# Nanobody swaps against YlbF

The target is the cell fate regulator YlbF (YheA/YmcA/DUF963 family) from Alicyclobacillus.

Target sequence: MNPYDHAHALARAMQAWEPYQRAKRAKEAIERDEPTKQMVLDFYRRQYQLEAKRLRGEEPTQEELETLRRLSEIVQLHQDARAYLEADLELQRLWMDIQRIVAEPLEDVRLWSLDDIMREMGRES

Starting nanobody, numbered sequentially along the chain: EVQLVESGGGLVQAGGSLRLSCAASGFISGINNTYWYRQAPGKEREWVAAINSYGGTLYADSVKGRFTISRDNSKNTVYLQMNSLKPEDTAVYYCNVEYKVSPFFSFFYWGQGTQVTVSS

Every structure and binding outcome here is predicted, and nothing is measured.

## Y54M and G56I

In the binder's CDR2, Tyr54 lies against target Phe43, Gln47, Leu68, Ser72 and Leu85, while Gly56 grazes Leu89. The modeled swaps appear to enhance binding, and this candidate becomes the parent. In a shifted pose, Met54 meets target Phe43, Ser72, Val75 and Leu85. Ile56 reaches Gln76, Arg82, Leu85 and Glu86, probably covering surface that glycine leaves bare.

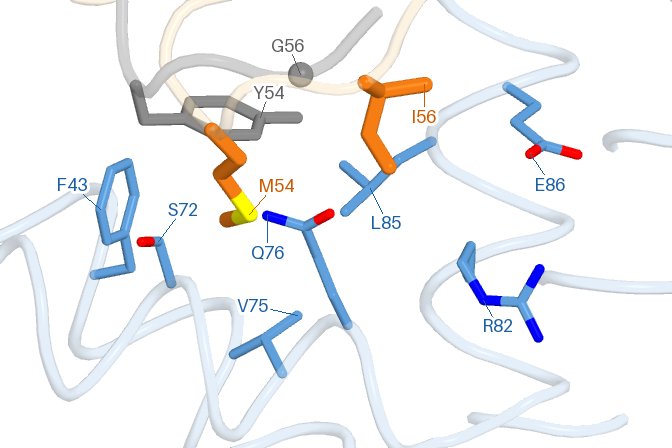
Y54M and G56I near target Phe43, Val75 and Leu85, with old side chains gray, new ones orange and target residues blue. Only one of the repeated predictions is pictured each time, with dashes for its possible hydrogen bonds; the text counts only contacts that most of the models share.

## I56D and F104G

Binder Ile56 covers target Leu85 and its neighbors, while Phe104 in CDR3 has no steady partner. Compared with the parent, the pair produces far looser predicted binding. No reliable pose emerges. Aspartate may be a poor fit beside target Leu85 and acidic Glu86, and glycine may loosen CDR3.

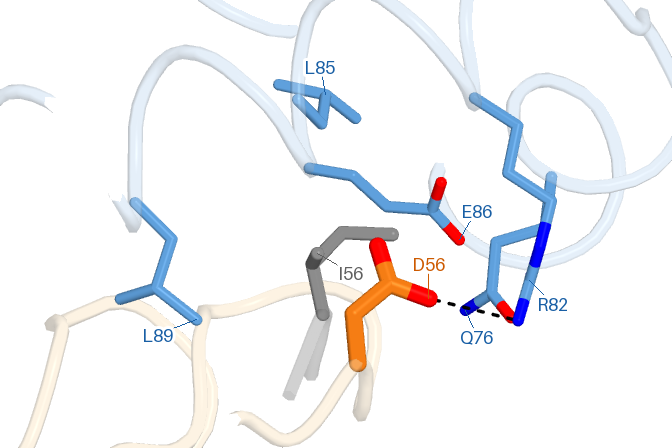
I56D with target Arg82, Leu85 and Glu86.

## G30R and F108N

Binder Gly30 in CDR1 brushes target Gln47, and Phe108 in CDR3 rests on Met96. Think of these swaps as a predicted upgrade; both carry forward. Arg30 forms a salt bridge with target Glu59 and a backbone hydrogen bond to Glu51, perhaps outweighing the like charge of nearby Arg54. Asn108 keeps the Met96 contact.

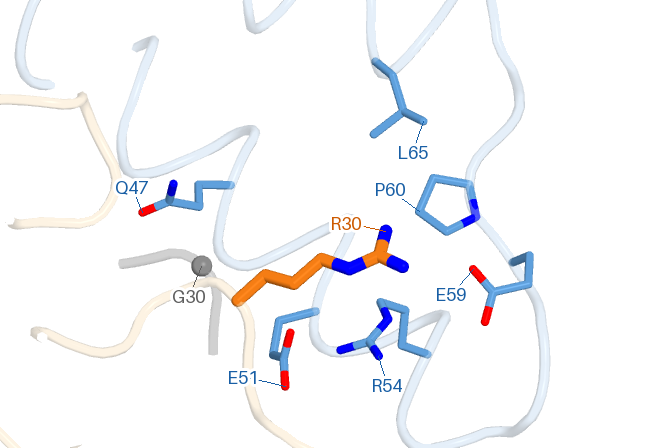
G30R with target Glu51, Arg54 and Glu59.

## S53D, N96V and E98Q

Binder Ser53 hydrogen-bonds to target Gln47, while the binder's Asn96 and, faintly, Glu98 touch target Met96. For this mutant, computed binding is enhanced, making it the parent. Asp53 hydrogen-bonds to target Tyr44, Val96 offers Met96 a nonpolar partner, and Gln98 bonds to the Gln92 backbone. Any of these could contribute.

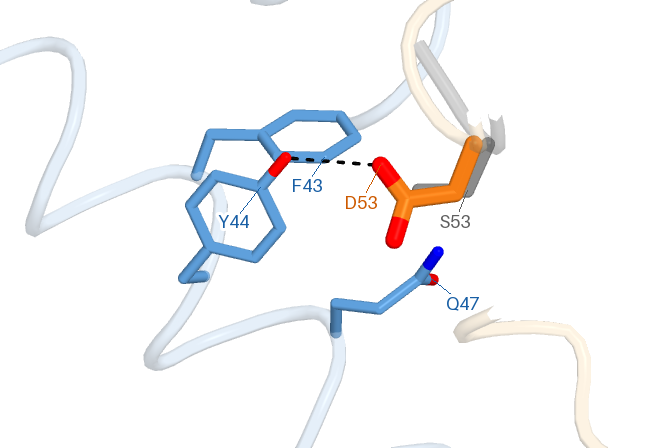
S53D with target Phe43, Tyr44 and Gln47.

## S29A, R30P and V96H

Binder Ser29 hydrogen-bonds to target Glu51, Arg30 leans on Arg54, and Val96 touches Met96. If these swaps are made, binding is likely to be far poorer. Ala29 loses the hydrogen bond, Pro30 turns to target Gln47, and His96 stays on Met96. Neighboring binder residues release target Arg54 and Leu55, so proline may be reshaping CDR1.

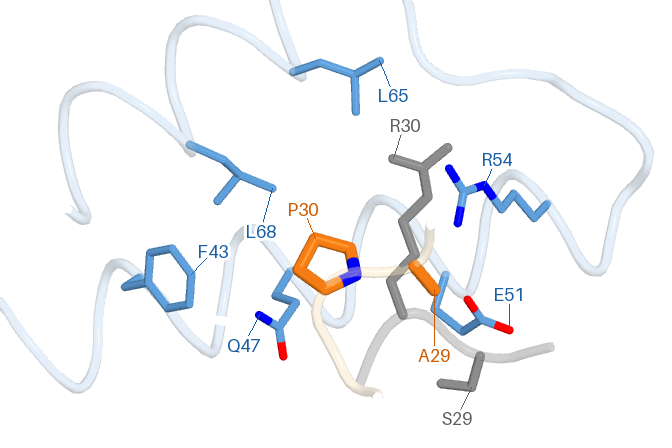
R30P and S29A with target Gln47, Glu51 and Arg54.

## S29I and D53K

Binder Ser29 and Asp53 hydrogen-bond to target Glu51 and Tyr44, respectively. This variant's predicted binding is much weaker than the parent's. Ile29 finds no lasting partner, Lys53 settles against target Gln47, and CDR1 loses contacts with Arg54 and Leu55. A long cation may suit position 53 less than a short acceptor does.

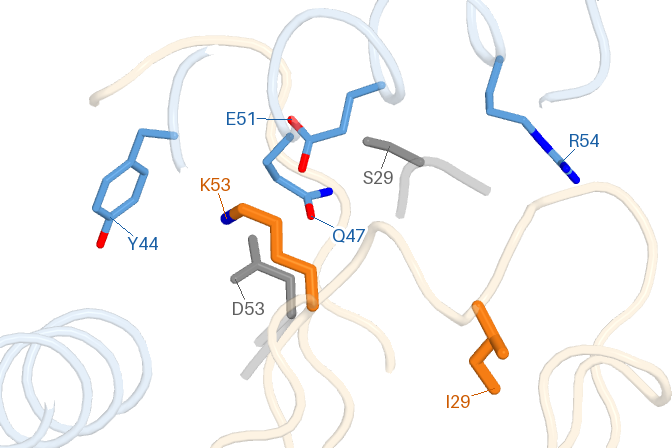
D53K and S29I with target Tyr44, Gln47 and Glu51.

## I28K and N52F

Binder Ile28 makes a backbone hydrogen bond to target Arg54, and Asn52 touches Leu89. The modeled pair appears to impair binding severely. Phe52 stays on Leu89, but the pose moves, Lys28 meets target Glu124, and CDR1 lets go of Arg54 and Leu55. Lysine's charge or the ring's bulk could be responsible.

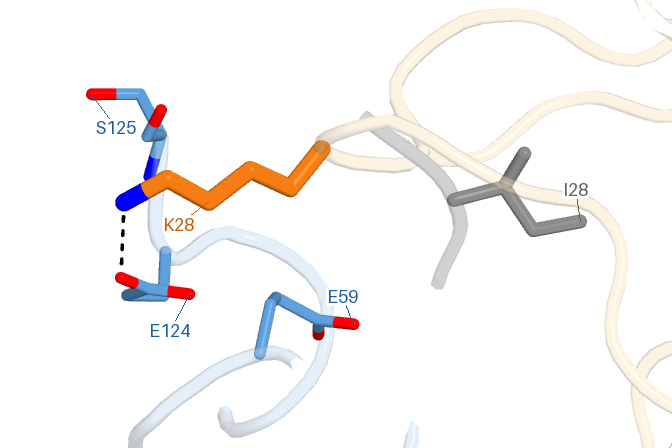
I28K with target Glu59, Glu124 and Ser125, the old binder laid onto the new pose.

## I28T and M54K

Binder Ile28 holds target Arg54 by a backbone bond, while Met54 nestles among Phe43, Tyr44, Ser72, Val75 and Leu85. Against the parent, the swaps give much looser computed binding. The model cannot place the binder dependably. Burying lysine's charge in this largely nonpolar pocket is a plausible cost.

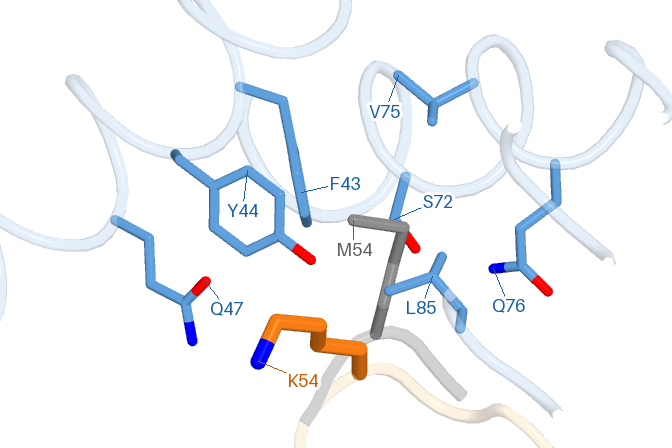
M54K with target Phe43, Val75 and Leu85.

## N33V, Y35H and I56R

Binder Asn33 touches target Leu89, Tyr35 spans Leu89, Arg93 and Met96, and Ile56 covers Leu85. Consider this set a predicted downgrade. Val33 adds target Gln92, but His35 loses Leu89 and a hydrogen bond to the Arg93 backbone. Arg56 pairs with target Glu86 yet sits near Arg82, whose repulsion may offset the salt bridge.

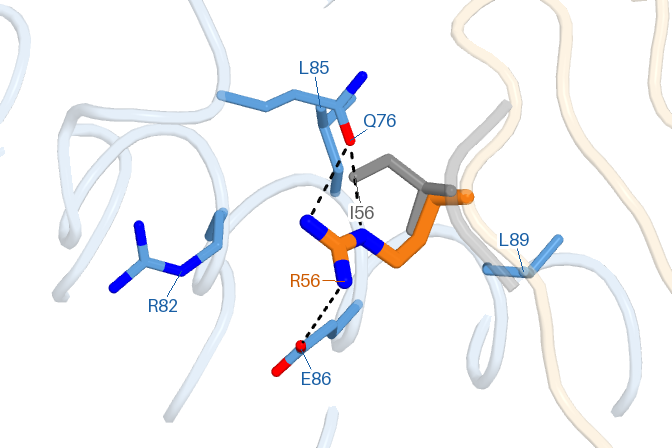
I56R with target Arg82, Leu85 and Glu86.

## S29F and F105L

Binder Ser29 hydrogen-bonds to target Glu51, and Phe105 skims Trp95. In this mutant, predicted binding is roughly preserved, and the parent stays. Phe29 lies against Glu51, while Leu105 has no steady contact. The serine's hydrogen bond seems replaceable, perhaps because packing compensates.

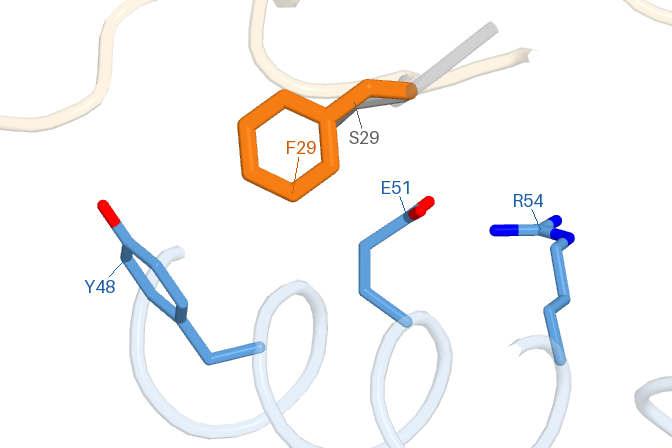
S29F with target Tyr48, Glu51 and Arg54.

## S29N, D53G and F104Y

Binder Ser29 bonds to target Glu51, Asp53 bonds to Tyr44, and Phe104 now rests on Leu91 and Trp95. With these swaps, binding is likely to be poorer. The pose shifts, Asn29 disengages, and Gly53 gives up Tyr44. Tyr104 retains only a backbone bond to Trp95, possibly because its hydroxyl suits that nonpolar patch poorly.

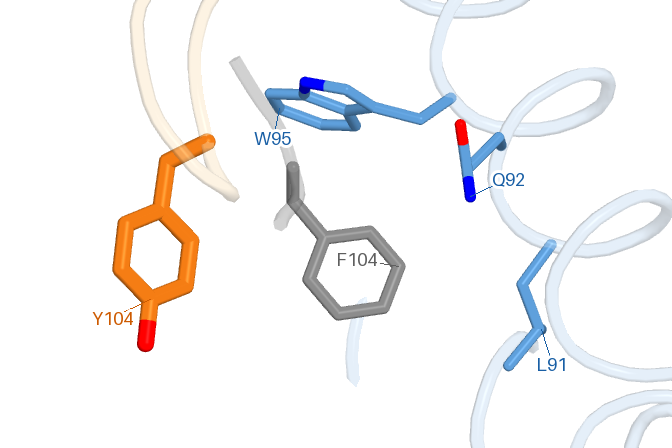
F104Y with target Leu91, Gln92 and Trp95.

## S29R, I31K and F104V

Binder Ser29 bonds to target Glu51, Ile31 fits against Gln47, Tyr48 and Glu51, and Phe104 covers Leu91 and Trp95. This candidate's modeled binding is weaker than the parent's. Neither new cation pairs with Glu51: Arg29 has no stable partner and Lys31 keeps only Gln47. Val104 retains just the backbone bond, so lost packing may explain the drop.

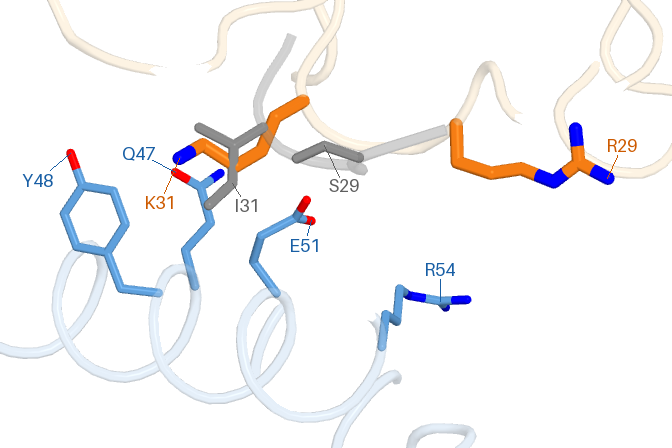
I31K and S29R with target Gln47, Tyr48 and Glu51.

## I31V, M54R and F104M

Binder Ile31 touches target Gln47, Tyr48 and Glu51, Met54 fills the Phe43 pocket, and Phe104 covers Leu91 and Trp95. The modeled trio appears to harm binding greatly. Val31 keeps only Glu51, and Met104 only its backbone bond. Arg54 in the binder loses target Val75 while neighboring Asp53 releases Tyr44, again suggesting that the pocket resists positive charge.

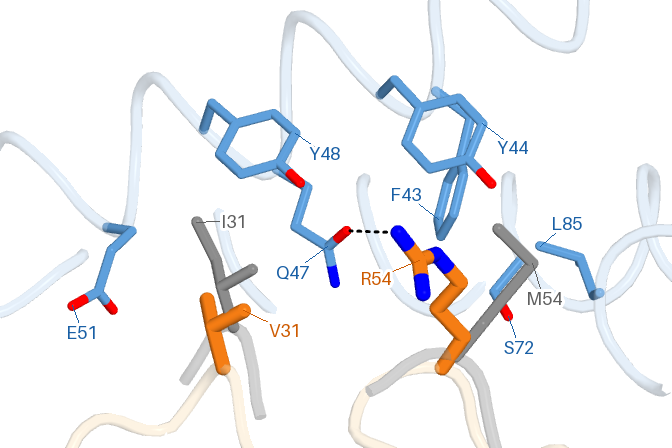
M54R and I31V with target Phe43, Tyr44, Glu51 and Leu85.

## M54P and F105N

Binder Met54 occupies the target's Phe43 pocket, and Phe105 just reaches Trp95. Relative to the parent, these swaps produce tighter predicted binding, and both are kept. Pro54 contacts target Phe43, Ser72 and Gln76, keeping the backbone bond to Gln76, while Asn105 has no steady partner. Contacts alone do not explain the gain; proline may stiffen CDR2 in a useful shape.

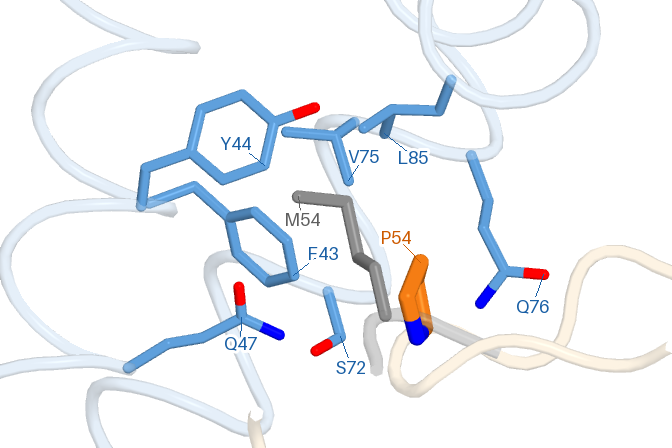
M54P with target Phe43, Ser72 and Gln76.

## I28T and I56G

Binder Ile28 now only grazes target Arg54, while Ile56 lies over Arg82, Leu85 and Glu86. Think of this pair as a downgrade to computed binding. Thr28 gains packing and a backbone bond with Arg54, but Gly56 leaves its patch uncovered, which is the likelier cost.

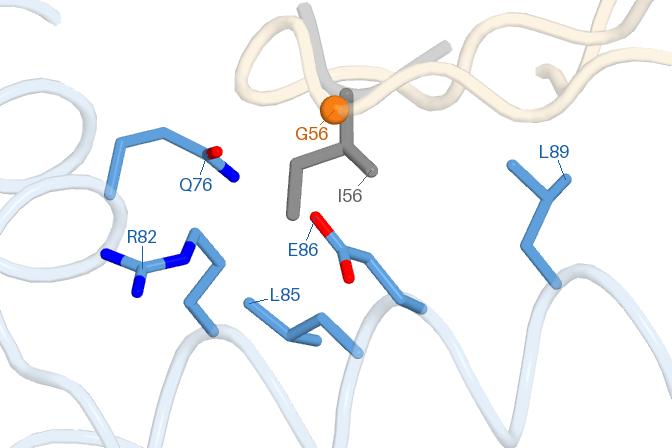
I56G with target Arg82, Leu85 and Glu86.

## I56G and F104V

Binder Ile56 covers target Arg82, Leu85 and Glu86, and Phe104 lies along Leu91, Gln92 and Trp95. For this mutant, predicted binding is greatly diminished. Both replacements make only glancing contact, and binder Pro54 loses target Ser72 and Gln76. The drop exceeds that of the previous I56G candidate, hinting that Phe104 matters too.

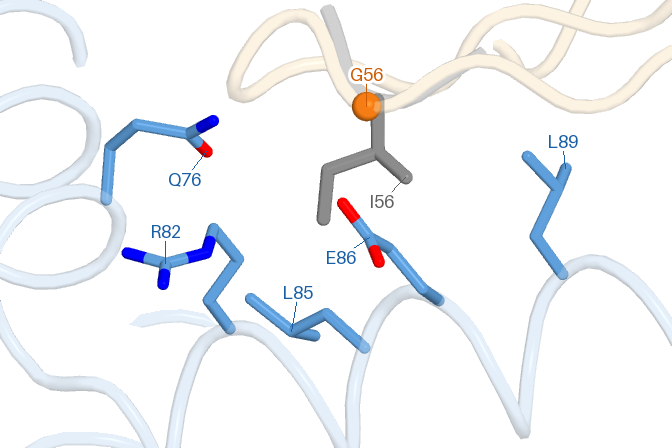
I56G with target Gln76, Leu85 and Leu89.

## I31Y, K100R and N108R

Binder Ile31 touches target Gln47, Tyr48 and Glu51, Lys100 meets Tyr48 and Gln92, and Asn108 touches Met96. If all are swapped, binding is expected to be poorer. Tyr31 reaches target Leu50, Leu65 and Leu68, Arg100 pairs with Asp88, and Arg108 bonds to Gln99. These gains leave the outcome unexplained, though binder Ser29 and Arg30 lose contacts, perhaps crowded by the tyrosine.

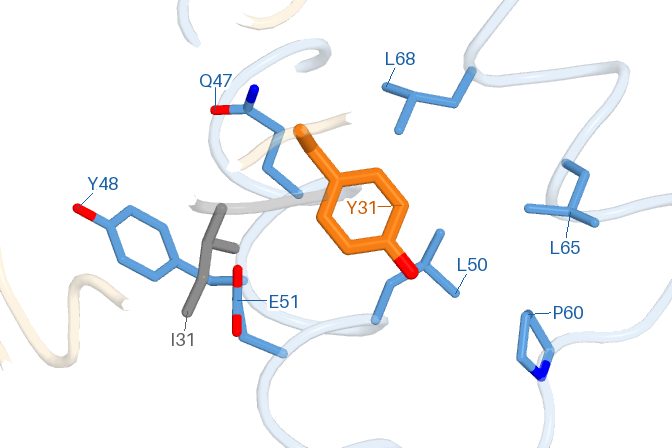
I31Y with target Gln47, Leu50, Leu65 and Leu68.

## Y35E and N52Y

Binder Tyr35 spans target Leu89, Arg93 and Met96, and Asn52 also touches Leu89. This variant's predicted binding is far weaker than the parent's. No trustworthy pose forms. Glutamate replaces a broad ring with a charge beside nonpolar residues, and tyrosine may overfill position 52.

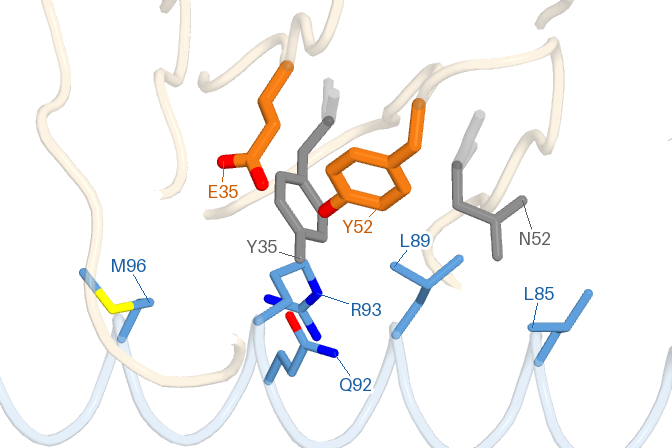
Y35E and N52Y with target Leu89, Arg93 and Met96.

## The resulting design

The best candidate is the one made with M54P and F105N. It carries G30R, S53D, Y54P, G56I, N96V, E98Q, F105N and F108N, and its predicted binding is far better than the start's, with a confidently modeled interface.

Final sequence: EVQLVESGGGLVQAGGSLRLSCAASGFISRINNTYWYRQAPGKEREWVAAINDPGITLYADSVKGRFTISRDNSKNTVYLQMNSLKPEDTAVYYCVVQYKVSPFNSFNYWGQGTQVTVSS

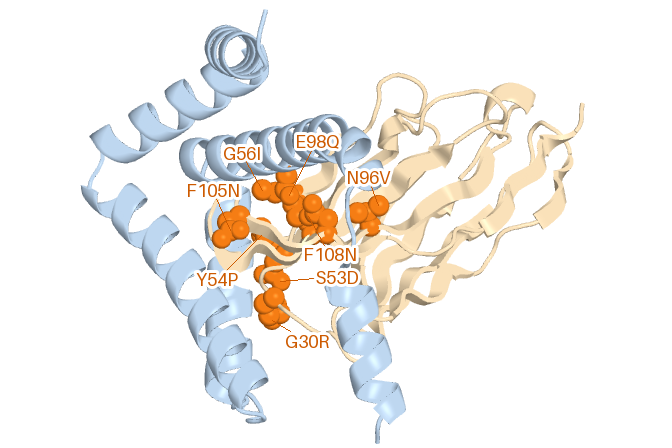
The final complex, with the target pale blue, the binder pale orange and side chains that differ from the start as orange spheres.

## What this target wants

Because swaps come in groups, these preferences are inferences. In CDR2, the predictions favor a compact nonpolar residue at binder position 54, proline or methionine, against target Phe43 and Ser72. They favor isoleucine at 56 over target Leu85, and aspartate at 53 to hydrogen-bond with Gln47 or Tyr44.

Along the target helix bearing Leu89, Trp95 and Met96, they favor the binder's aromatic Tyr35 and Phe104, supported by nonpolar Val96 and hydrogen bonds from Tyr37 and Gln98. In CDR1, Arg30 and Ile31 suit the surface around target Gln47. Binder position 105 appears tolerant.

The predictions disfavor positive charge at binder positions 53 and 54, glycine or either charge at 56, aromatic rings at 52, and replacing Ile31, Tyr35 or Phe104. A new salt bridge does not reliably make up for disturbed packing.